# Editing a minibinder against the bacterial protein DDW17_04230

The binder covered a surface of the UPF0235 protein DDW17_04230 made of neighbouring patches. One was a helix end and an adjoining loop, with serines, a glycine and lysines. The other ran along the C-terminal helix, where hydrophobic side chains lay among basic ones. No experiment was performed, and all structures and outcomes here came from computation.

Target sequence, possibly a single domain of the protein: MVKIALKVITNAKKREIKMEGSSLKIKLISSPGEGKANQELVNFLSSMFGVKKSEIKIIRGEKERKKLLSLPLDEEVFRRIIEKIQRLQ

Starting binder, 66 residues: MAEKYIEKLYEIAEKNDENVYKKFRGVGLEMLDDHEEGIFSEEDLQELFSIRQELIDEADERDENQ

Modelled complex:
């Protein structure tokens, strides 16, 4: 189980994920509000990291751009995946 | 060749055991490593991940219905 701080940017032209220091910067296509961005965030992370959606938890910042999430991964596995994914973008 | 990964992805999805997501993650890392080594093209890699995404979405749907 890894906890990761992230910053969400909505209204992007395409989805993007980037590690900036110890936190993630995530661009989503959805407009802010009404839970759409949070659902897109969970779907995007599930697809990128190959994790079950229901095991992704928003621990803090549910309604804010800066969030703390829990992912059902080891930190080492998380880092290996994010490093490889960033090279594709 | 990318065909071995297509077979592996469908095998993982068909078995759908308690390690299905872990197996999808492992195959994903292998696909990235092989692409980096020049074994198959970026276009093939994108197709493989598109297939994996569809299979992950199907696995999620099965869990929602249980």
């Amino acid at each position: 189980m890894v906890k990761i701080a992230l910053k969400v940017i909505t209204n992007a032209k395409k989805r993007e994920i980037k590690m900036e220091g110890s936190s993630l910067k995530i661009k989503l296509i959805s407009s802010p509000g009404e839970g759409k961005a949070n659902q897109e965030l969970v779907n995007f992370l599930s697809s990128m990291f190959g994790v079950k959606k229901s095991e992704i938890k928003i621990i803090r910042g549910e309604k804010e751009r800066k969030k703390l999430l829990s992912l059902p991964l080891d930190e080492e596995v998380f880092r290996r995946i994010i490093e490889k994914i960033q090279r594709l973008q | 060749m990318a065909e071995k990964y297509i077979e592996k992805l469908y095998e993982i999805a068909e078995k759908n055991d308690e390690n299905v997501y872990k197996k999808f993650r492992g195959v994903g890392l292998e696909m990235l490593d092989d692409h980096e080594e020049g074994i198959f093209s970026e276009e093939d890699l994108q197709e493989l991940f598109s297939i994996r995404q569809e299979l992950i979405d199907e696995a999620d749907e099965r869990d929602e219905n249980q």

The binder faced this surface with its second and third helices. Helix 2 ran from the target's G50 loop to K84 and R87 on the C-terminal helix. Helix 3 reached from target L88 back past S47 and S46 to K52 and K53. Each candidate was made from the working design, meaning the best design so far, and compared with it.

## The centre of the interface

The first candidate, L29Y, ranked far worse than the starting design. The binder's L29, on helix 2, had packed against target R80 and I81, and with tyrosine there the complex could not be modelled reliably. Leucine suits an isoleucine and the hydrocarbon stem of an arginine, and the longer, rigid ring may not have fitted between the helices. Leucine stayed.

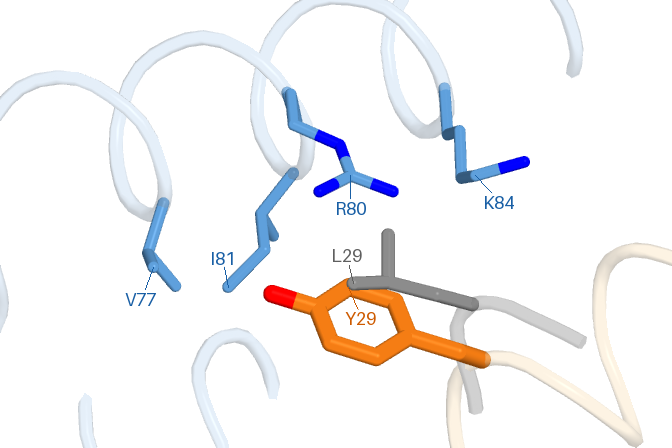
L29Y beside target V77, R80, I81 and K84, with the old side chain in gray, the new one in orange and target residues in blue. Dashes in these pictures mark polar contacts in a single prediction; the discussion ignores those that don't recur across predictions.

With R52K, on helix 3, predicted binding was greatly reduced. The binder's R52 had donated a hydrogen bond to the backbone of target S47, whereas the lysine variant had no dependable placement on the target. Lysine keeps the charge but is shorter and lacks arginine's flat array of donors, so reach and geometry probably mattered here. The edit was dropped.

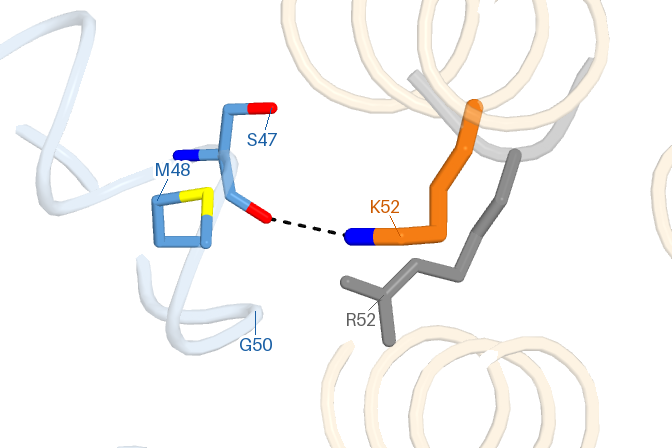
R52K with target S47, M48 and G50.

## The G50 loop and its flanks

Y21H, R25Y and D60Q were tried together, and predicted affinity decreased sharply. Binder Y21 had rested on target G50, V51 and K52. Binder R25 had packed against F49, G50 and L73 while hydrogen bonding to the G50 backbone. On helix 3, D60 had made a hydrogen bond to target S46 and a salt bridge to K53. The variant yielded no trustworthy complex, and the loss could not be assigned to any one edit. None was kept.

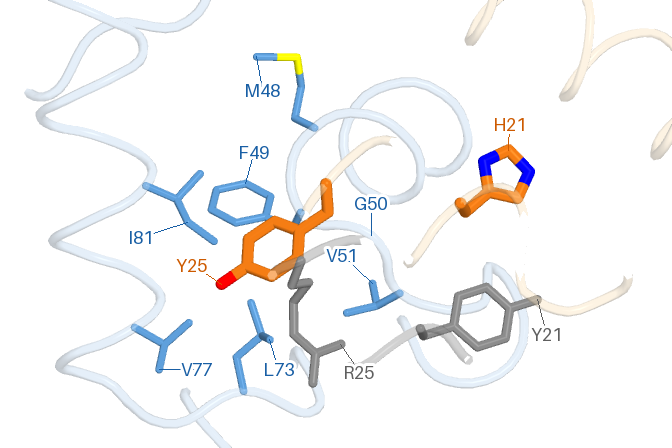
R25Y and Y21H near target M48, F49, G50, V51, L73, V77 and I81.

I56Y was expected to reduce affinity severely. Isoleucine at this helix 3 position had only grazed target S46, S47 and G50, yet tyrosine left the binding arrangement uncertain. A light contact need not mean spare room, and the ring may have been too large for a spot so near the target's backbone. I56 was retained.

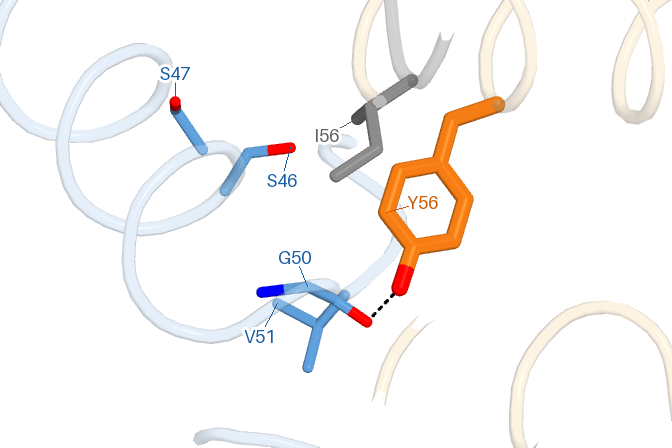
I56Y alongside target S46, S47, G50 and V51.

Predicted binding was essentially unchanged by D60E. The longer acid gave up aspartate's hydrogen bond to target S46 and its salt bridge to K53. It instead packed on K52 and hydrogen bonded to S54 and the backbone of K53 and S54. Binder Q53 picked up the bond to S46, while packing was lost between binder Y21 and target V51, L45 and L88, and D63 and K52. Gains and losses appeared to cancel, and the starting sequence remained the working design.

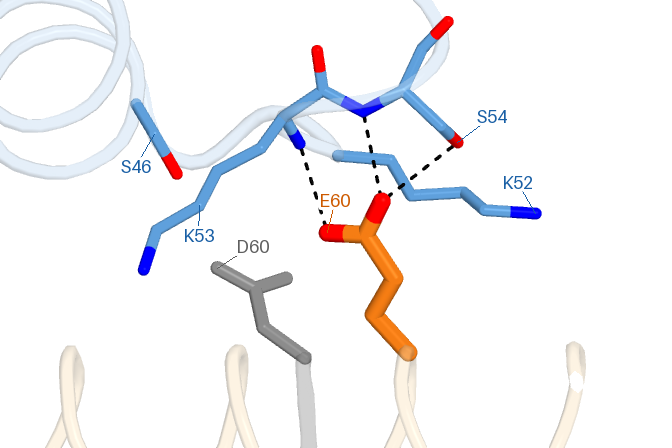
D60E with target S46, K52, K53 and S54.

## Along helices 2 and 3

The candidate carrying Y21W, D33S and E36Q ranked much worse. Binder D33 and E36 had formed salt bridges with target K84 and R87, and Y21 had lain against the G50 loop. No convincing complex emerged after the edits. Removing acids opposite a basic helix was one plausible cause and the bulk of tryptophan another, but they were not separated. All were discarded.

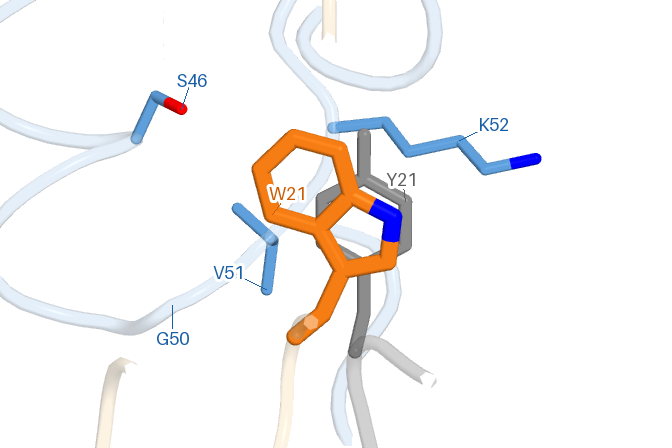
Y21W next to target S46, G50, V51 and K52.

Combining L32Q, R52I and D60Y caused a large fall in predicted affinity. Binder L32 had packed against target K84, R52 had bonded to the S47 backbone, and D60 had engaged S46 and K53. The variant could not be placed with confidence. Isoleucine cannot supply arginine's hydrogen bond, which made that edit a suspect, though a polar residue at 32 or a ring at 60 could also have contributed. The working design did not change.

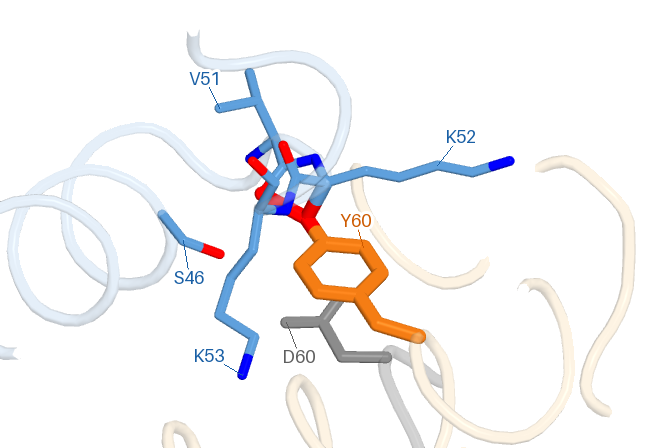
D60Y near target S46, V51, K52 and K53.

R25F, made alone, also ranked far worse. The binder's arginine had done double duty, packing against target F49, G50 and L73 and donating a hydrogen bond to the G50 backbone. With phenylalanine, the model found no reliable binding mode. The hydrophobic neighbours might have seemed to invite a ring, but this one could neither bend like arginine nor satisfy the backbone, which probably explained the loss. R25 stayed.

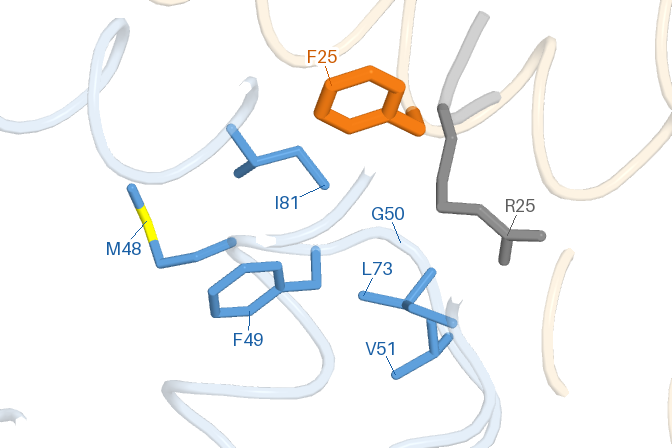
R25F among target M48, F49, G50, V51, L73 and I81.

D60N improved predicted binding. Like aspartate, asparagine hydrogen bonded to target S46 and packed against K53, but it traded the salt bridge for a hydrogen bond to the K53 backbone. Binder I56 also settled against target S47. An amide of the same length, able both to donate and to accept, seemed to suit this site better than either acid. This candidate became the working design.

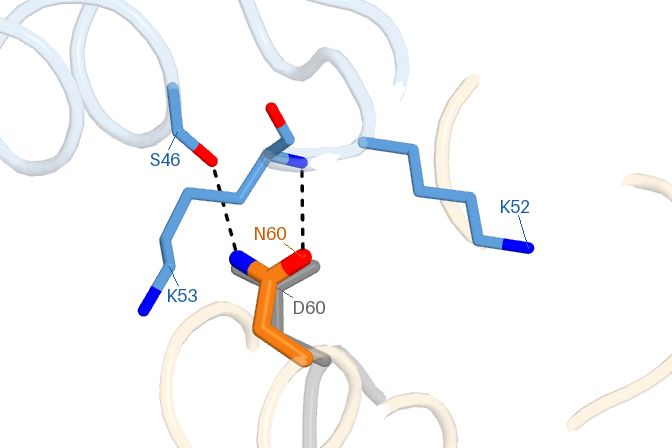
D60N with target S46, K52 and K53.

Predicted affinity dropped steeply with L32D. In the working design, this helix 2 leucine had packed against target K84 and L88, and the aspartate variant gave no credible complex. An acid near a lysine can look attractive, but the leucine had been supplying nonpolar contact. Putting a short, charged group there probably sacrificed that packing and carried a cost for shedding water. The edit was not kept.

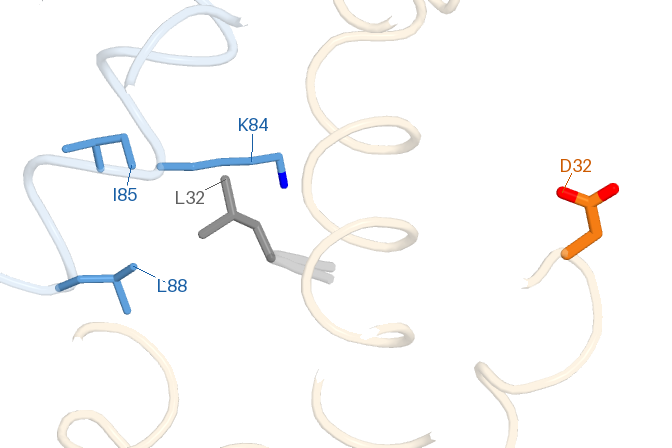
L32D with target K84, I85 and L88, the variant overlaid on the earlier design's pose.

N60P ranked far below the working design. Asparagine's bonds to target S46 and K53 disappeared, and proline made no lasting contact. Binder D57 gained a salt bridge to target K53, but binder E64 lost its own, Y21 lost its packing on V51, and I56 its packing on S47. Proline has no polar side chain and no backbone NH, so it likely disturbed helix 3 as well as removing the local bonds. Asparagine remained.

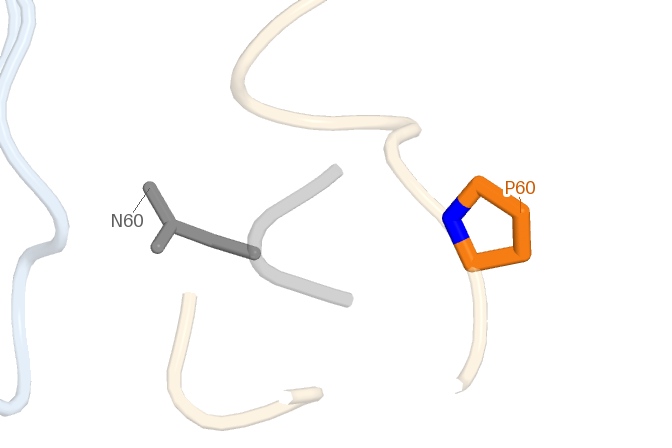
N60P, with the old binder overlaid on the new pose and no target residue near enough to draw.

## The rim of the interface

H35Y was expected to enhance affinity. Histidine at this helix 2 position had only brushed target L88, whereas tyrosine packed against it. The larger ring presumably covered more of that leucine, beside the contacts made by binder L32 and L45. The edit joined D60N in the working design.

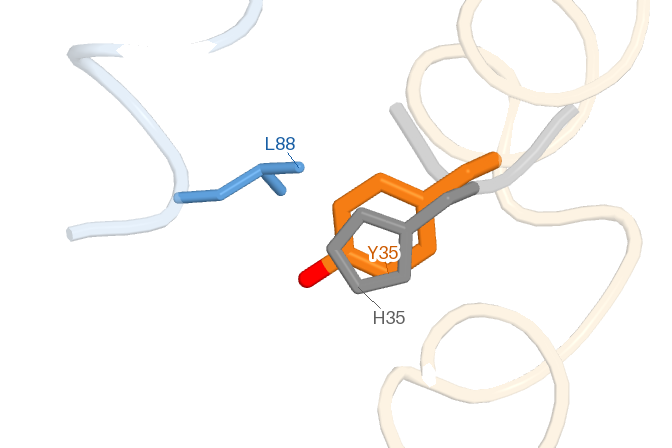
H35Y beside target L88.

Q46F, on helix 3, reduced predicted binding by a wide margin. Neither the binder's glutamine nor the phenylalanine replacing it held a steady contact with the target, so the contacts did not explain the result. Glutamine was kept.

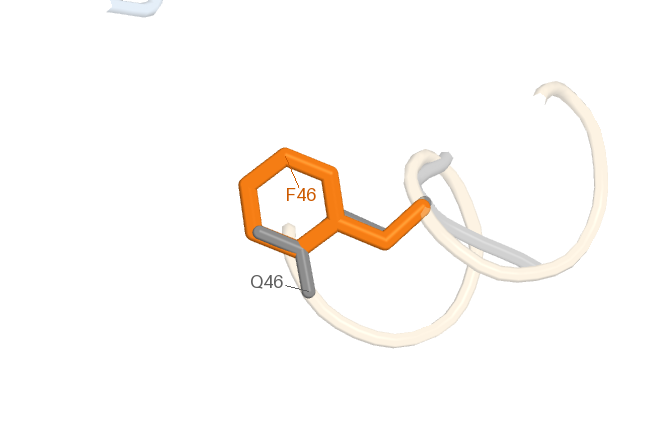
Q46F, with no target residue close enough to be shown.

D63Y led to a large decrease in predicted affinity. Near the end of helix 3, aspartate had both packed against target K52 and formed a salt bridge with it, and tyrosine kept only the packing. Binder Y21 gained contact with target G50, and R52 a hydrogen bond to the M48 backbone, but these evidently did not compensate. The charge pairing seemed to be what mattered, and D63 stayed.

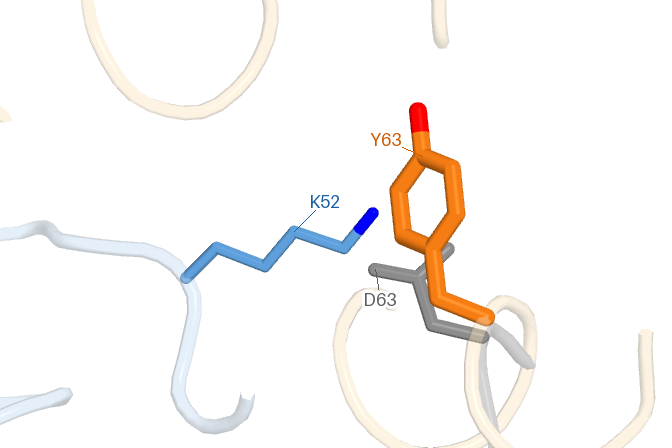
D63Y next to target K52.

The candidate with K22R, E42K and Q53E ranked better. Binder K22 had made no steady contact, and arginine just reached target G50. Binder E42 had hardly met target L88, while lysine hydrogen bonded to its backbone. At binder position 53, glutamate packed against target S47 as glutamine had. The lysine's bond was the clearest structural gain, and an amine suits the exposed carbonyls at a helix end, but no variant isolated its effect. All three edits were carried forward.

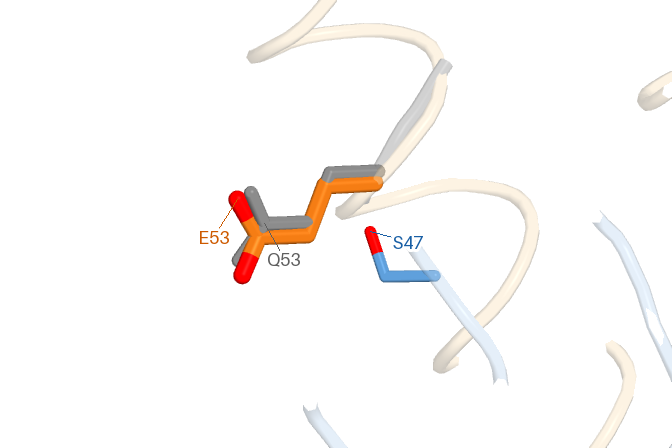
Q53E beside target S47.

## Around target S47 and V51

Y21H, now on its own, left predicted binding about the same. Histidine packed against target V51 and K52 just as tyrosine had, and binder D63 gained a hydrogen bond to target S54. The smaller ring appeared sufficient. This suggested that the earlier loss with Y21H, R25Y and D60Q owed more to the other edits, although the background had since changed. The working design kept tyrosine.

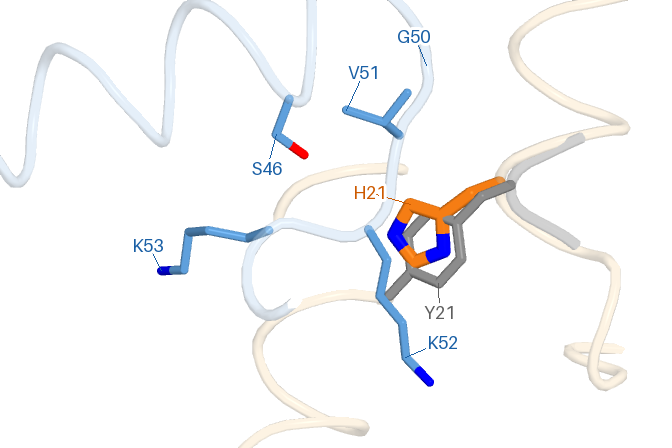
Y21H with target S46, G50, V51, K52 and K53.

I56R ranked much worse. The binder's isoleucine had been packing against target S47, and with arginine no dependable complex was obtained. Tyrosine had fared similarly here, so the simplest inference was that the space favored a compact nonpolar side chain over a long or bulky one. Isoleucine stayed.

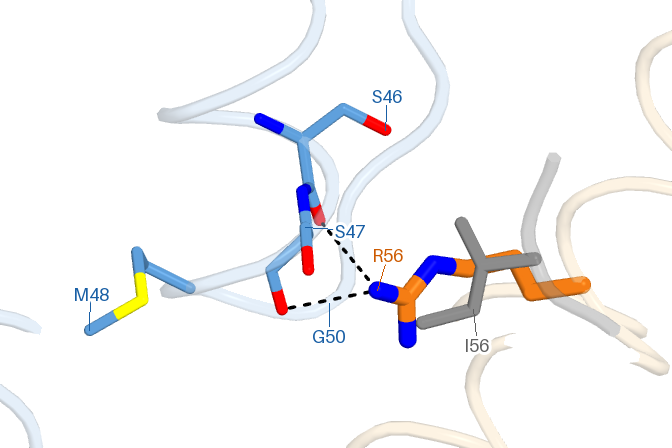
I56R near target S46, S47, M48 and G50.

With E53P, predicted affinity decreased greatly. The binder's glutamate had packed against target S47, which proline scarcely reached. Binder D57 gained a hydrogen bond to S47, but the distant bond from K42 to the target's L88 backbone was lost. As at position 60, proline probably distorted helix 3 and displaced contacts well beyond its own. The edit was set aside.

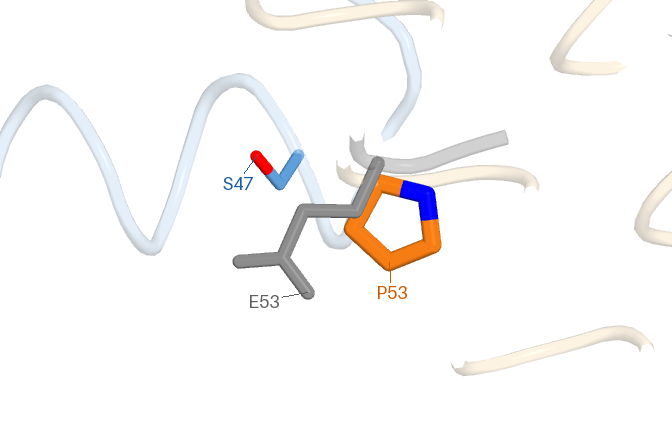
E53P beside target S47.

## The complex as a whole

The best design carried K22R, H35Y, E42K, Q53E and D60N. It ranked far better than the start, and its interface was predicted with confidence.

Final sequence: MAEKYIEKLYEIAEKNDENVYRKFRGVGLEMLDDYEEGIFSKEDLQELFSIREELIDEANERDENQ

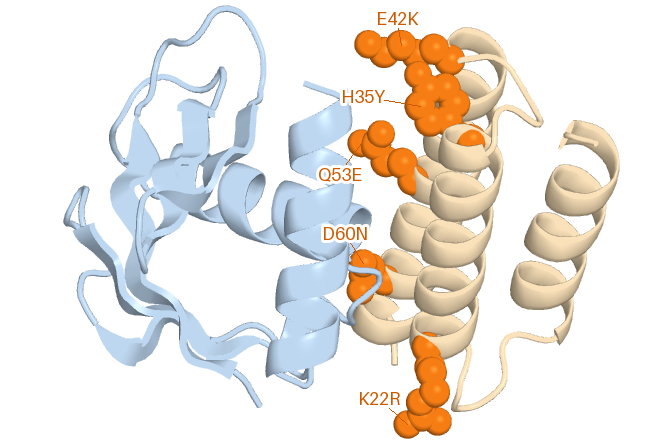
The final complex, with the target in pale blue, the binder in pale orange and side chains that differ from the start as orange spheres.

## What this target wants from a binder

The predictions favored arginines at binder positions 25 and 52, where they bonded to the backbone of target G50 and S47. Phenylalanine did not substitute at 25, nor lysine at 52. They also favored compact nonpolar residues in the centre: L29 against target R80, I81 and K84, L32 against K84 and L88, and I56 against S47.

At the edges, rings were accommodated where they had something to lie on. Tyrosine at 35 covered target L88 alongside binder L32 and L45, and either tyrosine or histidine served at 21, against V51 and K52. Binder K42 bonded to the L88 backbone, though its benefit was seen only together with R22 and E53.

In the best model, acids met the target's basic residues: D33 and E36 faced K84 and R87, D63 faced K52, and E64 faced K53. Of these, only D63 was edited alone, and the prediction favored keeping it. Position 60 preferred a short, neutral amide that could bond to both target S46 and the K53 backbone.

The predictions argued against large side chains at 29 and 56, an acid at 32, proline within helix 3 and, for reasons the contacts did not reveal, phenylalanine at 46.